The target is DNA-directed RNA polymerase subunit H.

Target sequence: MRWKWLPYHEKLSMAQAKRELKALNIDIEELPLIKISDAVLIDMEERGVRIKVGDIIKISRNSKVAGEGYEYYRRVVL

Starting nanobody, numbered sequentially along its chain: QVQLQESGGGLVQAGGSLRLSCAAAGRTSNLKTMGWFRQAPGKEREFVGTMNLNGGTTYYADSVKGRFIISRDNAKNTVYLQMNSLKPEDTAVYYCAATLFGSVEIEAFAYWGQGTQVTVSS

The predicted pose of the binder on its target:
């Protein structure tokens, strides 16, 4: 990855995740995966965000970067 | 579900060229980006280049810019990587990848081929 900044990671409620993915015509089963042991998720739990298998994580860049493609979603797996 | 199959790898002398192909099958209509990553022995998989499938805009890693060209066929289900002026440091397993998102971050790519070996001899 060429970006120096770690992107912002946010756990979505399942209701919000389903709404956003439906608007994009994407099934939850099609998402790229993230292991629950991933260092980013461990850091989120240290900050008080409970994470479990099946959760949907939204990834975005918190910057002035314009244009499509700076948001994506990952599904938590073992 | 999308299946990706690379072809075209092999052994080539420094300064030579190869063209890799990646055929996509399955539910391909919602793919937004297809591209190429590579992994040399002992290194992490790295970005090579991508093509946005809506409009054909391409992006390349600095290390390959001007030498590698991504293109696609009329059906838009196959992308190619034309690799010119090859160097020994281009030796790697090359992977085709596809994503439903516009991001070029490796973590956004849900679909991967099995990889094809490219070996550049000095």

Every structure and every effect on binding that we look at is computed, and none is measured.

## Round 1: CDR3

We begin with G102Q/E107I, and predicted affinity decreases sharply. In the starting nanobody, our baseline, Gly102 grazes target Gly69, while Glu107 rests against target Tyr72 and Arg74. The variant cannot be placed reliably on the target, so we cannot tell which edit does the damage. We keep neither.

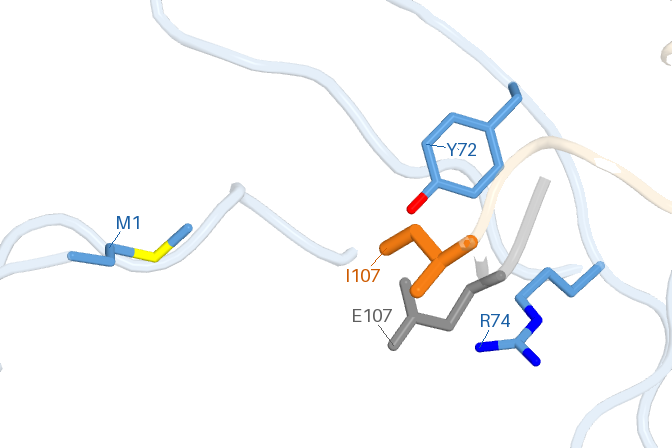
E107I near target Tyr72 and Arg74, with the old side chain in gray, the new one in orange and target residues in blue. Each close-up shows one of several predicted models, with close polar atoms joined by dashes; the discussion ignores those that don't recur across predictions.

## Round 2: CDR1

N30A leaves predicted binding about the same. Binder Asn30 only brushes target Asn25, and alanine makes no lasting contact. Nearby, binder Arg27 loses its salt bridge to target Asp27, apparently at little cost. The baseline stays.

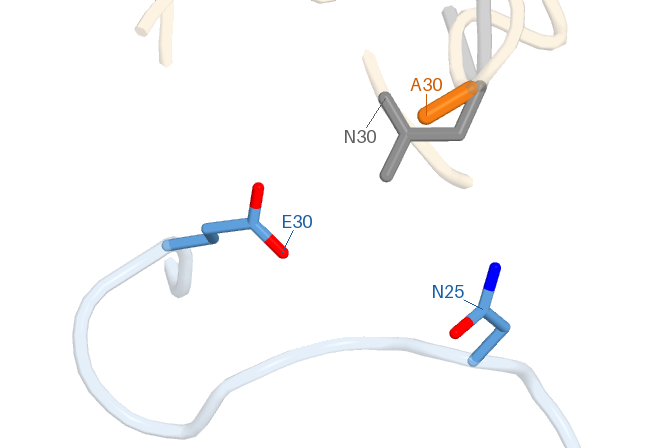
N30A beside target Asn25 and Glu30.

## Round 3: CDR3

S103A is predicted to improve binding. Like serine, alanine lies against target Tyr72, although the backbone hydrogen bond to target Gly69 disappears. Elsewhere, binder Asn52 and Thr57 gain hydrogen bonds to target Glu68, while binder Glu105 loses its bond to Tyr72. Perhaps shedding the hydroxyl suits the aromatic neighbour and lets the loops settle differently. Ala103 joins the baseline.

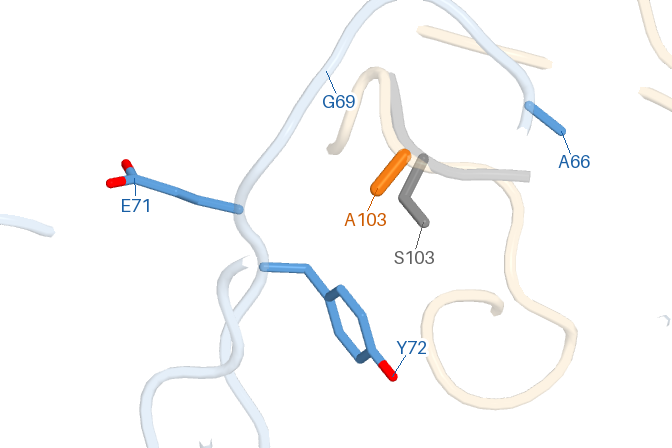
S103A with target Gly69, Glu71 and Tyr72.

## Round 4: CDR3

With G102F, the nanobody is predicted to bind more weakly. In this baseline, Gly102 makes a backbone hydrogen bond with target Glu68. Phenylalanine gives that up and only skims target Tyr70, while binder Asn52 and Thr57 lose contacts with Glu68. In this setting, the ring seems to disturb more than it contributes, and we keep glycine.

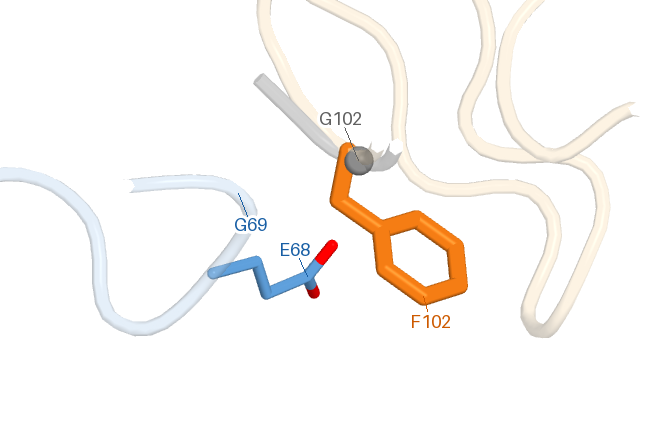
G102F next to target Glu68 and Gly69.

## Round 5: CDR3

Next comes E105V/Y111K, which is predicted to impair binding. Binder Glu105 forms a salt bridge with target Arg61 and leans on target Trp3 and Tyr72; valine retains only Tyr72. Binder Lys111 loses the tyrosine's faint touch on target Glu30. The missing charge pair is a plausible cause, but the edits come together, and CDR1 and CDR2 lose contacts too. Both edits are dropped.

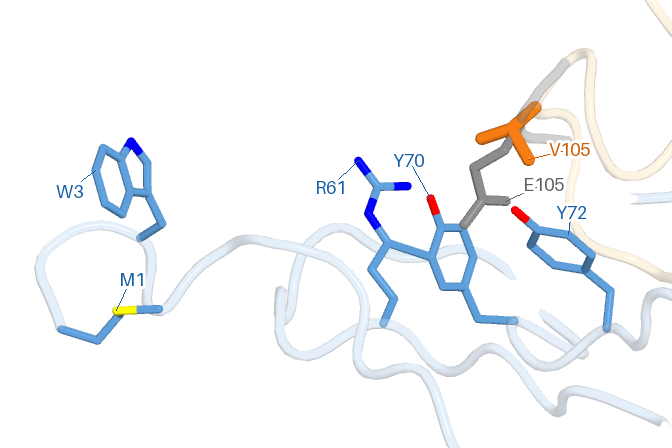
E105V among target Trp3, Arg61 and Tyr72.

## Round 6: CDR3

Predicted affinity decreases with E107K. The lysine still lies against target Tyr72 and Arg74, but it puts a positive charge beside that arginine, where glutamate offers a negative one. Repulsion is the natural inference, although binder Thr57 and Tyr59 also lose hydrogen bonds to the target. Glu107 stays.

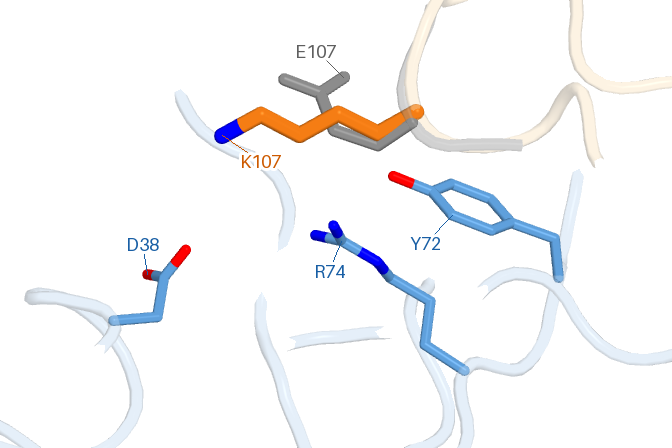
E107K with target Asp38, Tyr72 and Arg74.

## Round 7: Across the CDRs

N30S/Y59H/F101Y/A108I is predicted to impair binding severely. In the baseline, Asn30 hydrogen-bonds to target Asn25, Tyr59 to the backbone of target Gly67, and Ala108 touches target Tyr72. Binder Phe101 nestles among target Ile26, Leu31, Pro32, Tyr72 and Tyr73. An extra hydroxyl might suit that hydrophobic pocket poorly, but the variant has no trustworthy bound arrangement, and blame cannot be assigned. Nothing carries forward.

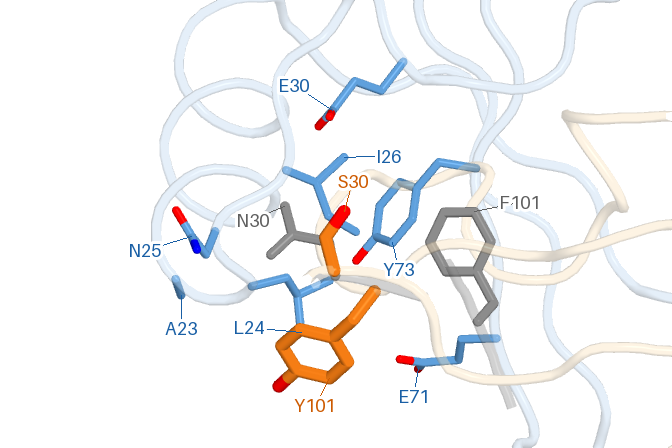
F101Y and N30S, laid onto the baseline's pose, near target Asn25, Ile26, Glu30 and Tyr73.

## Round 8: CDR3

The L100Q variant is predicted to bind more weakly. Binder Leu100 sits against target Ile26 and Glu30, whereas glutamine keeps only Ile26. The nanobody shifts, and its Tyr111 gains a hydrogen bond to target Glu30 while its Arg27 loses contacts with target Asn25 and Glu30. A polar amide is probably a poorer partner for isoleucine, and we retain leucine.

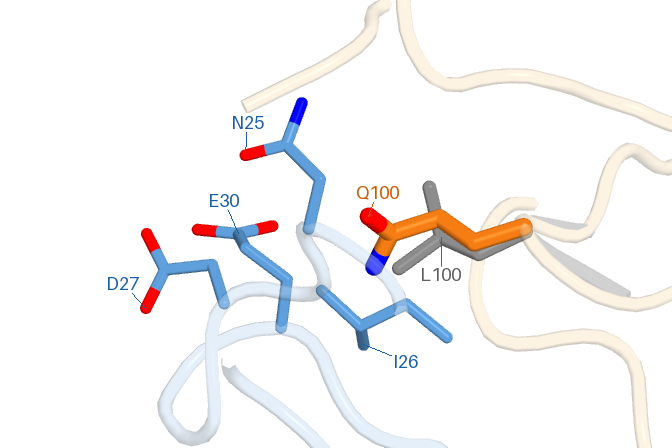
L100Q beside target Ile26 and Glu30.

## Round 9: CDR1 and CDR3

Now we take N30K/T99S/E105D/I106A, and predicted affinity increases. Binder Lys30 keeps the asparagine's hydrogen bond to the backbone of target Asn25 and adds salt bridges to target Asp27 and Glu30. As the nanobody repositions, its Arg27 gives up contacts in that same acidic patch.

Binder Asp105, shorter than glutamate, leaves target Trp3 but preserves the salt bridge to target Arg61 and gains hydrogen bonds to target Tyr70 and Tyr72. Binder Ala103 and Val104 also come to rest on Tyr70. Positions 99 and 106 make no persistent contact before or after. The lysine and aspartate offer attractive explanations, but neither is isolated, and all four edits enter the baseline.

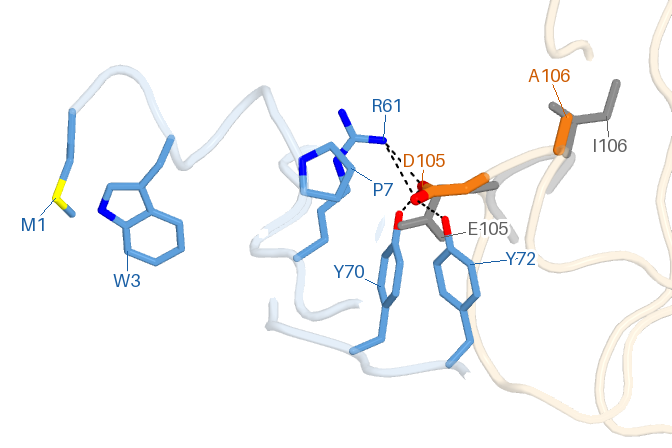
E105D and I106A with target Trp3, Arg61, Tyr70 and Tyr72.

## Round 10: CDR3

F101S/A103Y brings a large decrease in predicted affinity. In the baseline, Phe101 fills its hydrophobic pocket and Ala103 fits against target Tyr70 and Tyr72. Serine could leave a cavity, and tyrosine could crowd a tight space. Without a dependable model of the variant complex, both ideas remain guesses. We discard the pair.

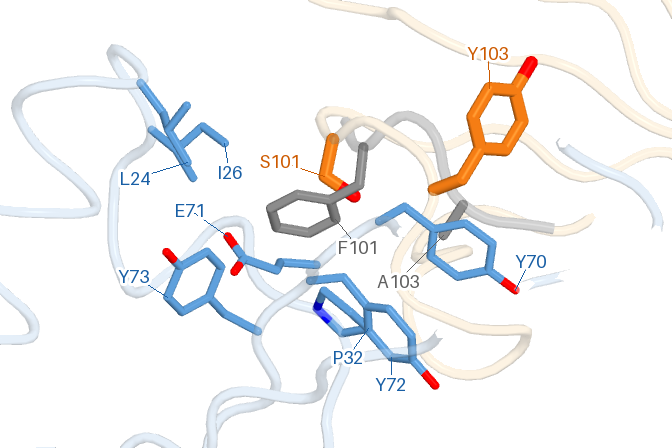
F101S and A103Y, superimposed on the baseline's pose, among target Ile26, Pro32, Tyr70, Tyr72 and Tyr73.

## Round 11: Across the CDRs

With K32R/Y59D/F101I/D105I, the design is predicted to bind far more weakly. Binder Lys32 only grazes target Leu24, and Tyr59 rests on target Ala66, but Phe101 and Asp105 are deeply engaged. Isoleucine supplies neither an aromatic ring for the pocket nor a charge for target Arg61. No reliable placement emerges to show which loss matters, and the baseline stands.

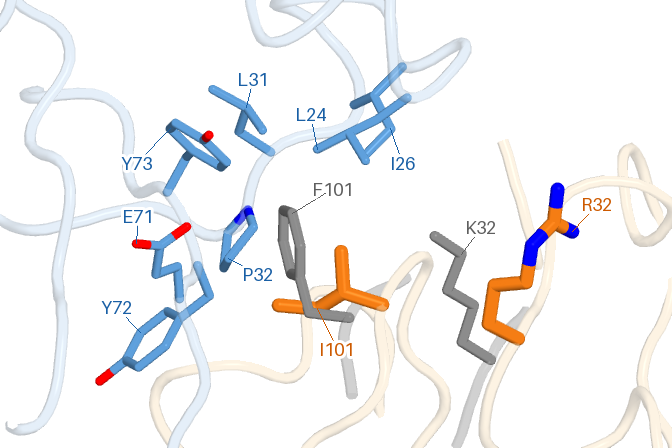
F101I and K32R near target Leu24, Ile26, Leu31, Pro32 and Tyr73.

## Round 12: CDR2

Predicted affinity is essentially unchanged by Y59F. Binder Tyr59 lies against target Ala66, while phenylalanine just reaches target Lys64. The hydroxyl therefore seems dispensable in this pose, but removing it earns nothing, and tyrosine stays.

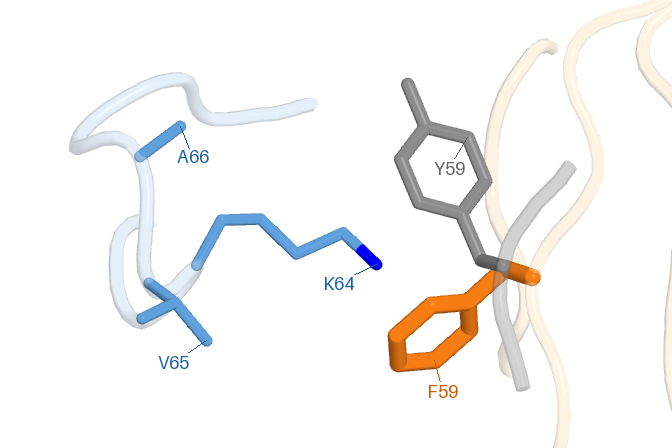
Y59F alongside target Lys64, Val65 and Ala66.

## Round 13: CDR3

V104L makes no appreciable difference to predicted binding. Binder Val104 touches target Tyr70, and the longer leucine extends to Val65 and Ala66 in the adjoining target loop. The contacts do not explain why this broader hydrophobic coverage brings no benefit. The baseline keeps valine.

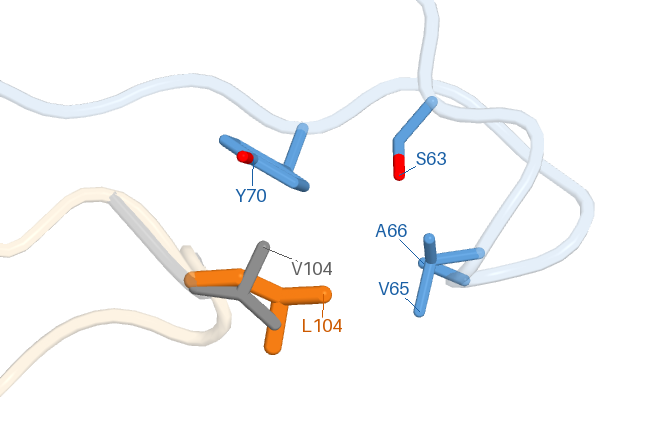
V104L with target Val65, Ala66 and Tyr70.

## Round 14: CDR3

With Y111R, predicted affinity holds roughly steady. Binder Tyr111 has only a glancing contact with target Glu30. Arginine could in principle pair with that acid, but it finds no stable partner on the target. This looks like a peripheral position, and we leave it as tyrosine.

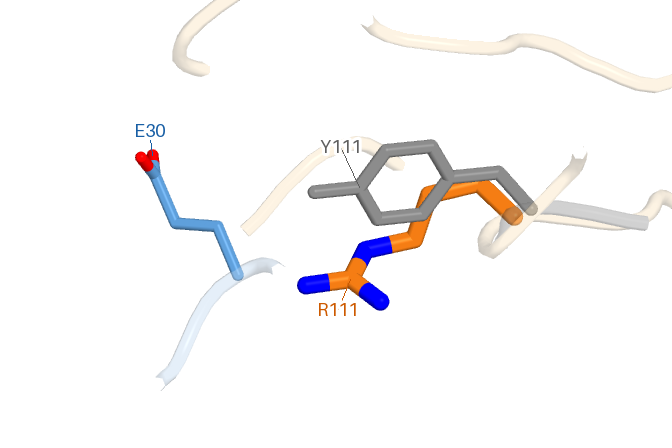
Y111R near target Glu30.

## Round 15: CDR3

F101L/D105A is predicted to impair binding greatly. Binder Leu101 still reaches target Ile26 and Tyr72, but loses the ring's contacts with Leu31, Pro32 and Tyr73. Binder Ala105 touches target Tyr72, without the aspartate's salt bridge or hydrogen bonds. An underfilled pocket and a broken polar network may both contribute, and neither edit is kept.

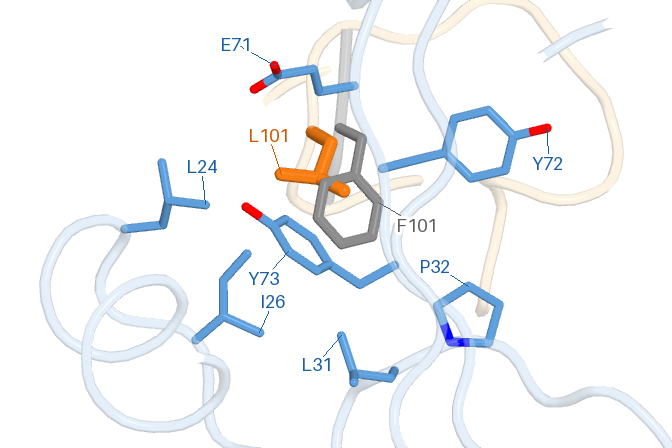
F101L among target Ile26, Leu31, Pro32, Tyr72 and Tyr73.

## Round 16: CDR3

The G102F/V104L variant is predicted to bind more tightly. Where binder Gly102 hardly meets target Tyr70, phenylalanine now lies against target Ala66, Glu68 and Tyr70. Binder Leu104 adds target Val65 and Ala66 to valine's contact with Tyr70, and its backbone hydrogen-bonds to that tyrosine.

We have met both edits before. Leucine alone is neutral on this same baseline, so adding phenylalanine makes the difference, yet G102F is unfavourable in round 4. The ring may need the neighbouring leucine, the shifted pose from round 9, or both. The pair joins the baseline.

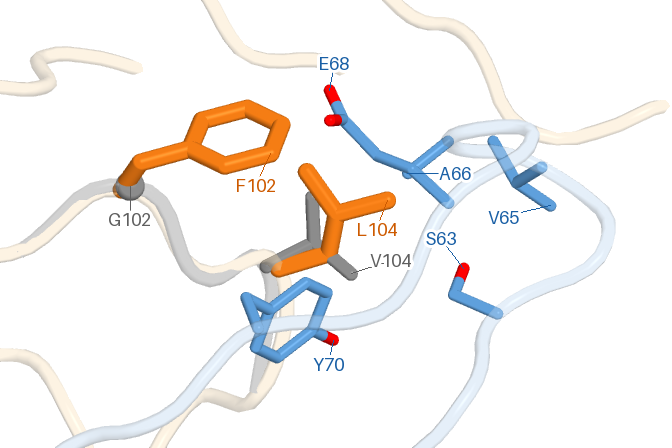
V104L and G102F with target Val65, Ala66, Glu68 and Tyr70.

## Round 17: CDR3

Predicted affinity decreases steeply with L104F/D105S. Binder Phe104, although larger than leucine, retains only the packing against target Tyr70. Binder Ser105 still hydrogen-bonds to target Tyr72, but loses Arg61 and Tyr70. Binder Phe47 and Tyr59 also let go of the target loop around Val65. Poor shape and lost charge are both plausible causes, and we set the pair aside.

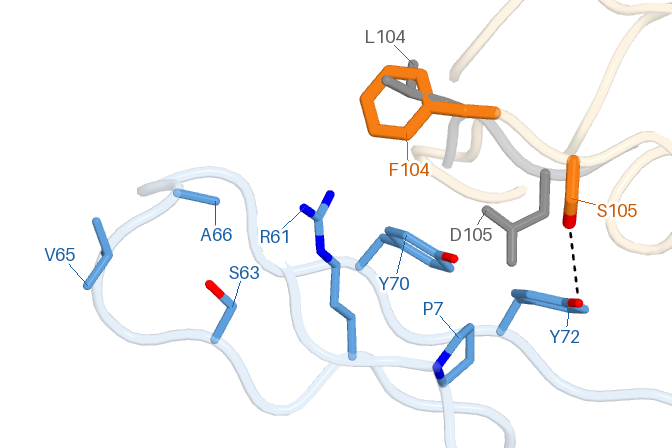
D105S and L104F near target Arg61, Val65, Ala66, Tyr70 and Tyr72.

## Round 18: CDR1 and CDR3

K32T/F102V is predicted to impair binding. Binder Thr32 loses only the lysine's marginal contact with target Leu24. Binder Val102 merely brushes target Tyr70 and Glu71, where the ring covers Ala66, Glu68 and Tyr70, and neighbouring contacts with target Val65 and Ala66 thin out. Valine is probably too short, though we cannot exclude an effect of threonine. The baseline is unchanged.

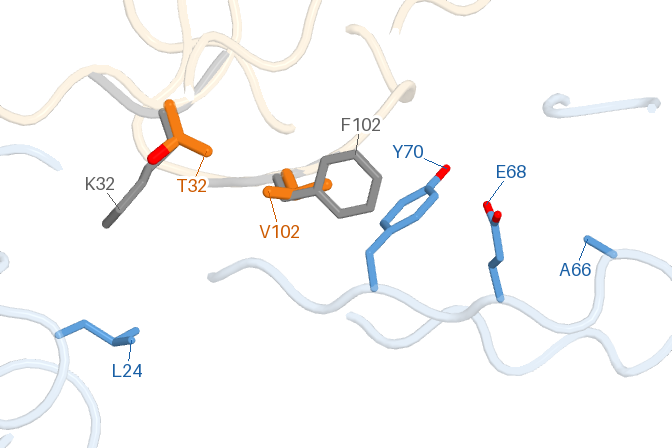
F102V and K32T with target Leu24, Ala66, Glu68 and Tyr70.

## Round 19: CDR3

With F102R/E107L, the nanobody is predicted to bind much more weakly. Binder Arg102 trades the ring's broad packing for a light touch on target Tyr70, and binder Leu104 and Asp105 lose their hydrogen bonds to that tyrosine. Binder Leu107 still meets target Tyr72 and Arg74, but lacks glutamate's complementary charge. Either edit could be responsible, and we keep neither.

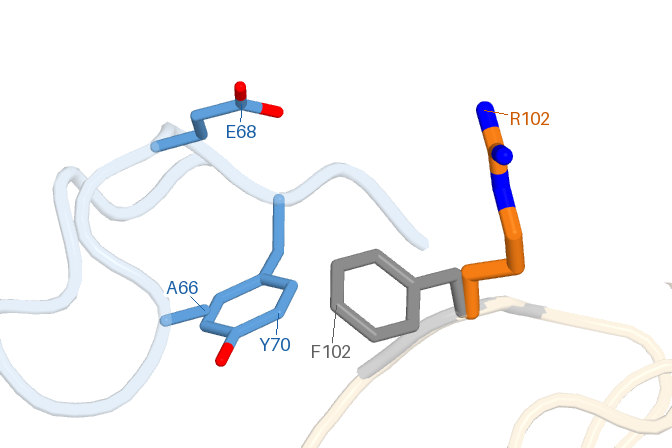
F102R beside target Ala66, Glu68 and Tyr70.

## What this target wants

The best design is the baseline from round 16. It carries N30K/T99S/G102F/S103A/V104L/E105D/I106A and is predicted to bind far more tightly than the starting nanobody, through a confidently modelled interface.

Final sequence: QVQLQESGGGLVQAGGSLRLSCAAAGRTSKLKTMGWFRQAPGKEREFVGTMNLNGGTTYYADSVKGRFIISRDNAKNTVYLQMNSLKPEDTAVYYCAASLFFALDAEAFAYWGQGTQVTVSS

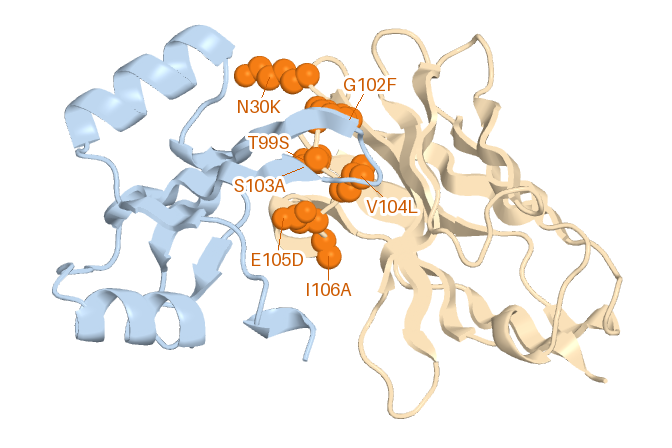
The whole final complex, with the target in pale blue, the binder in pale orange and side chains that differ from the start as orange spheres.

So what should we take away? The predictions favor an interface carried mainly by CDR3. Binder Leu100 covers target Ile26, and binder Phe101 fills the pocket formed by target Ile26, Leu31, Pro32, Tyr72 and Tyr73. Every variant replacing Phe101 fares far worse, although each carries other edits too. Around target Tyr70, the preferred binder pattern is a small alanine at 103 between phenylalanine at 102 and leucine at 104, with framework Phe47 and CDR2 Tyr59 helping to cover target Val65.

The predictions also favor complementary charges around this hydrophobic core. On the binder, that means aspartate at 105 for target Arg61 and the nearby tyrosines, glutamate at 107 beside target Arg74, and lysine at 30 facing target Glu30. They argue against a positive charge at 107 and a polar side chain at 100. Less directly, they warn against removing the acid at 105 or replacing the ring at 102 once it is seated. That ring helps only in suitable surroundings, so we should judge each side chain together with its neighbours.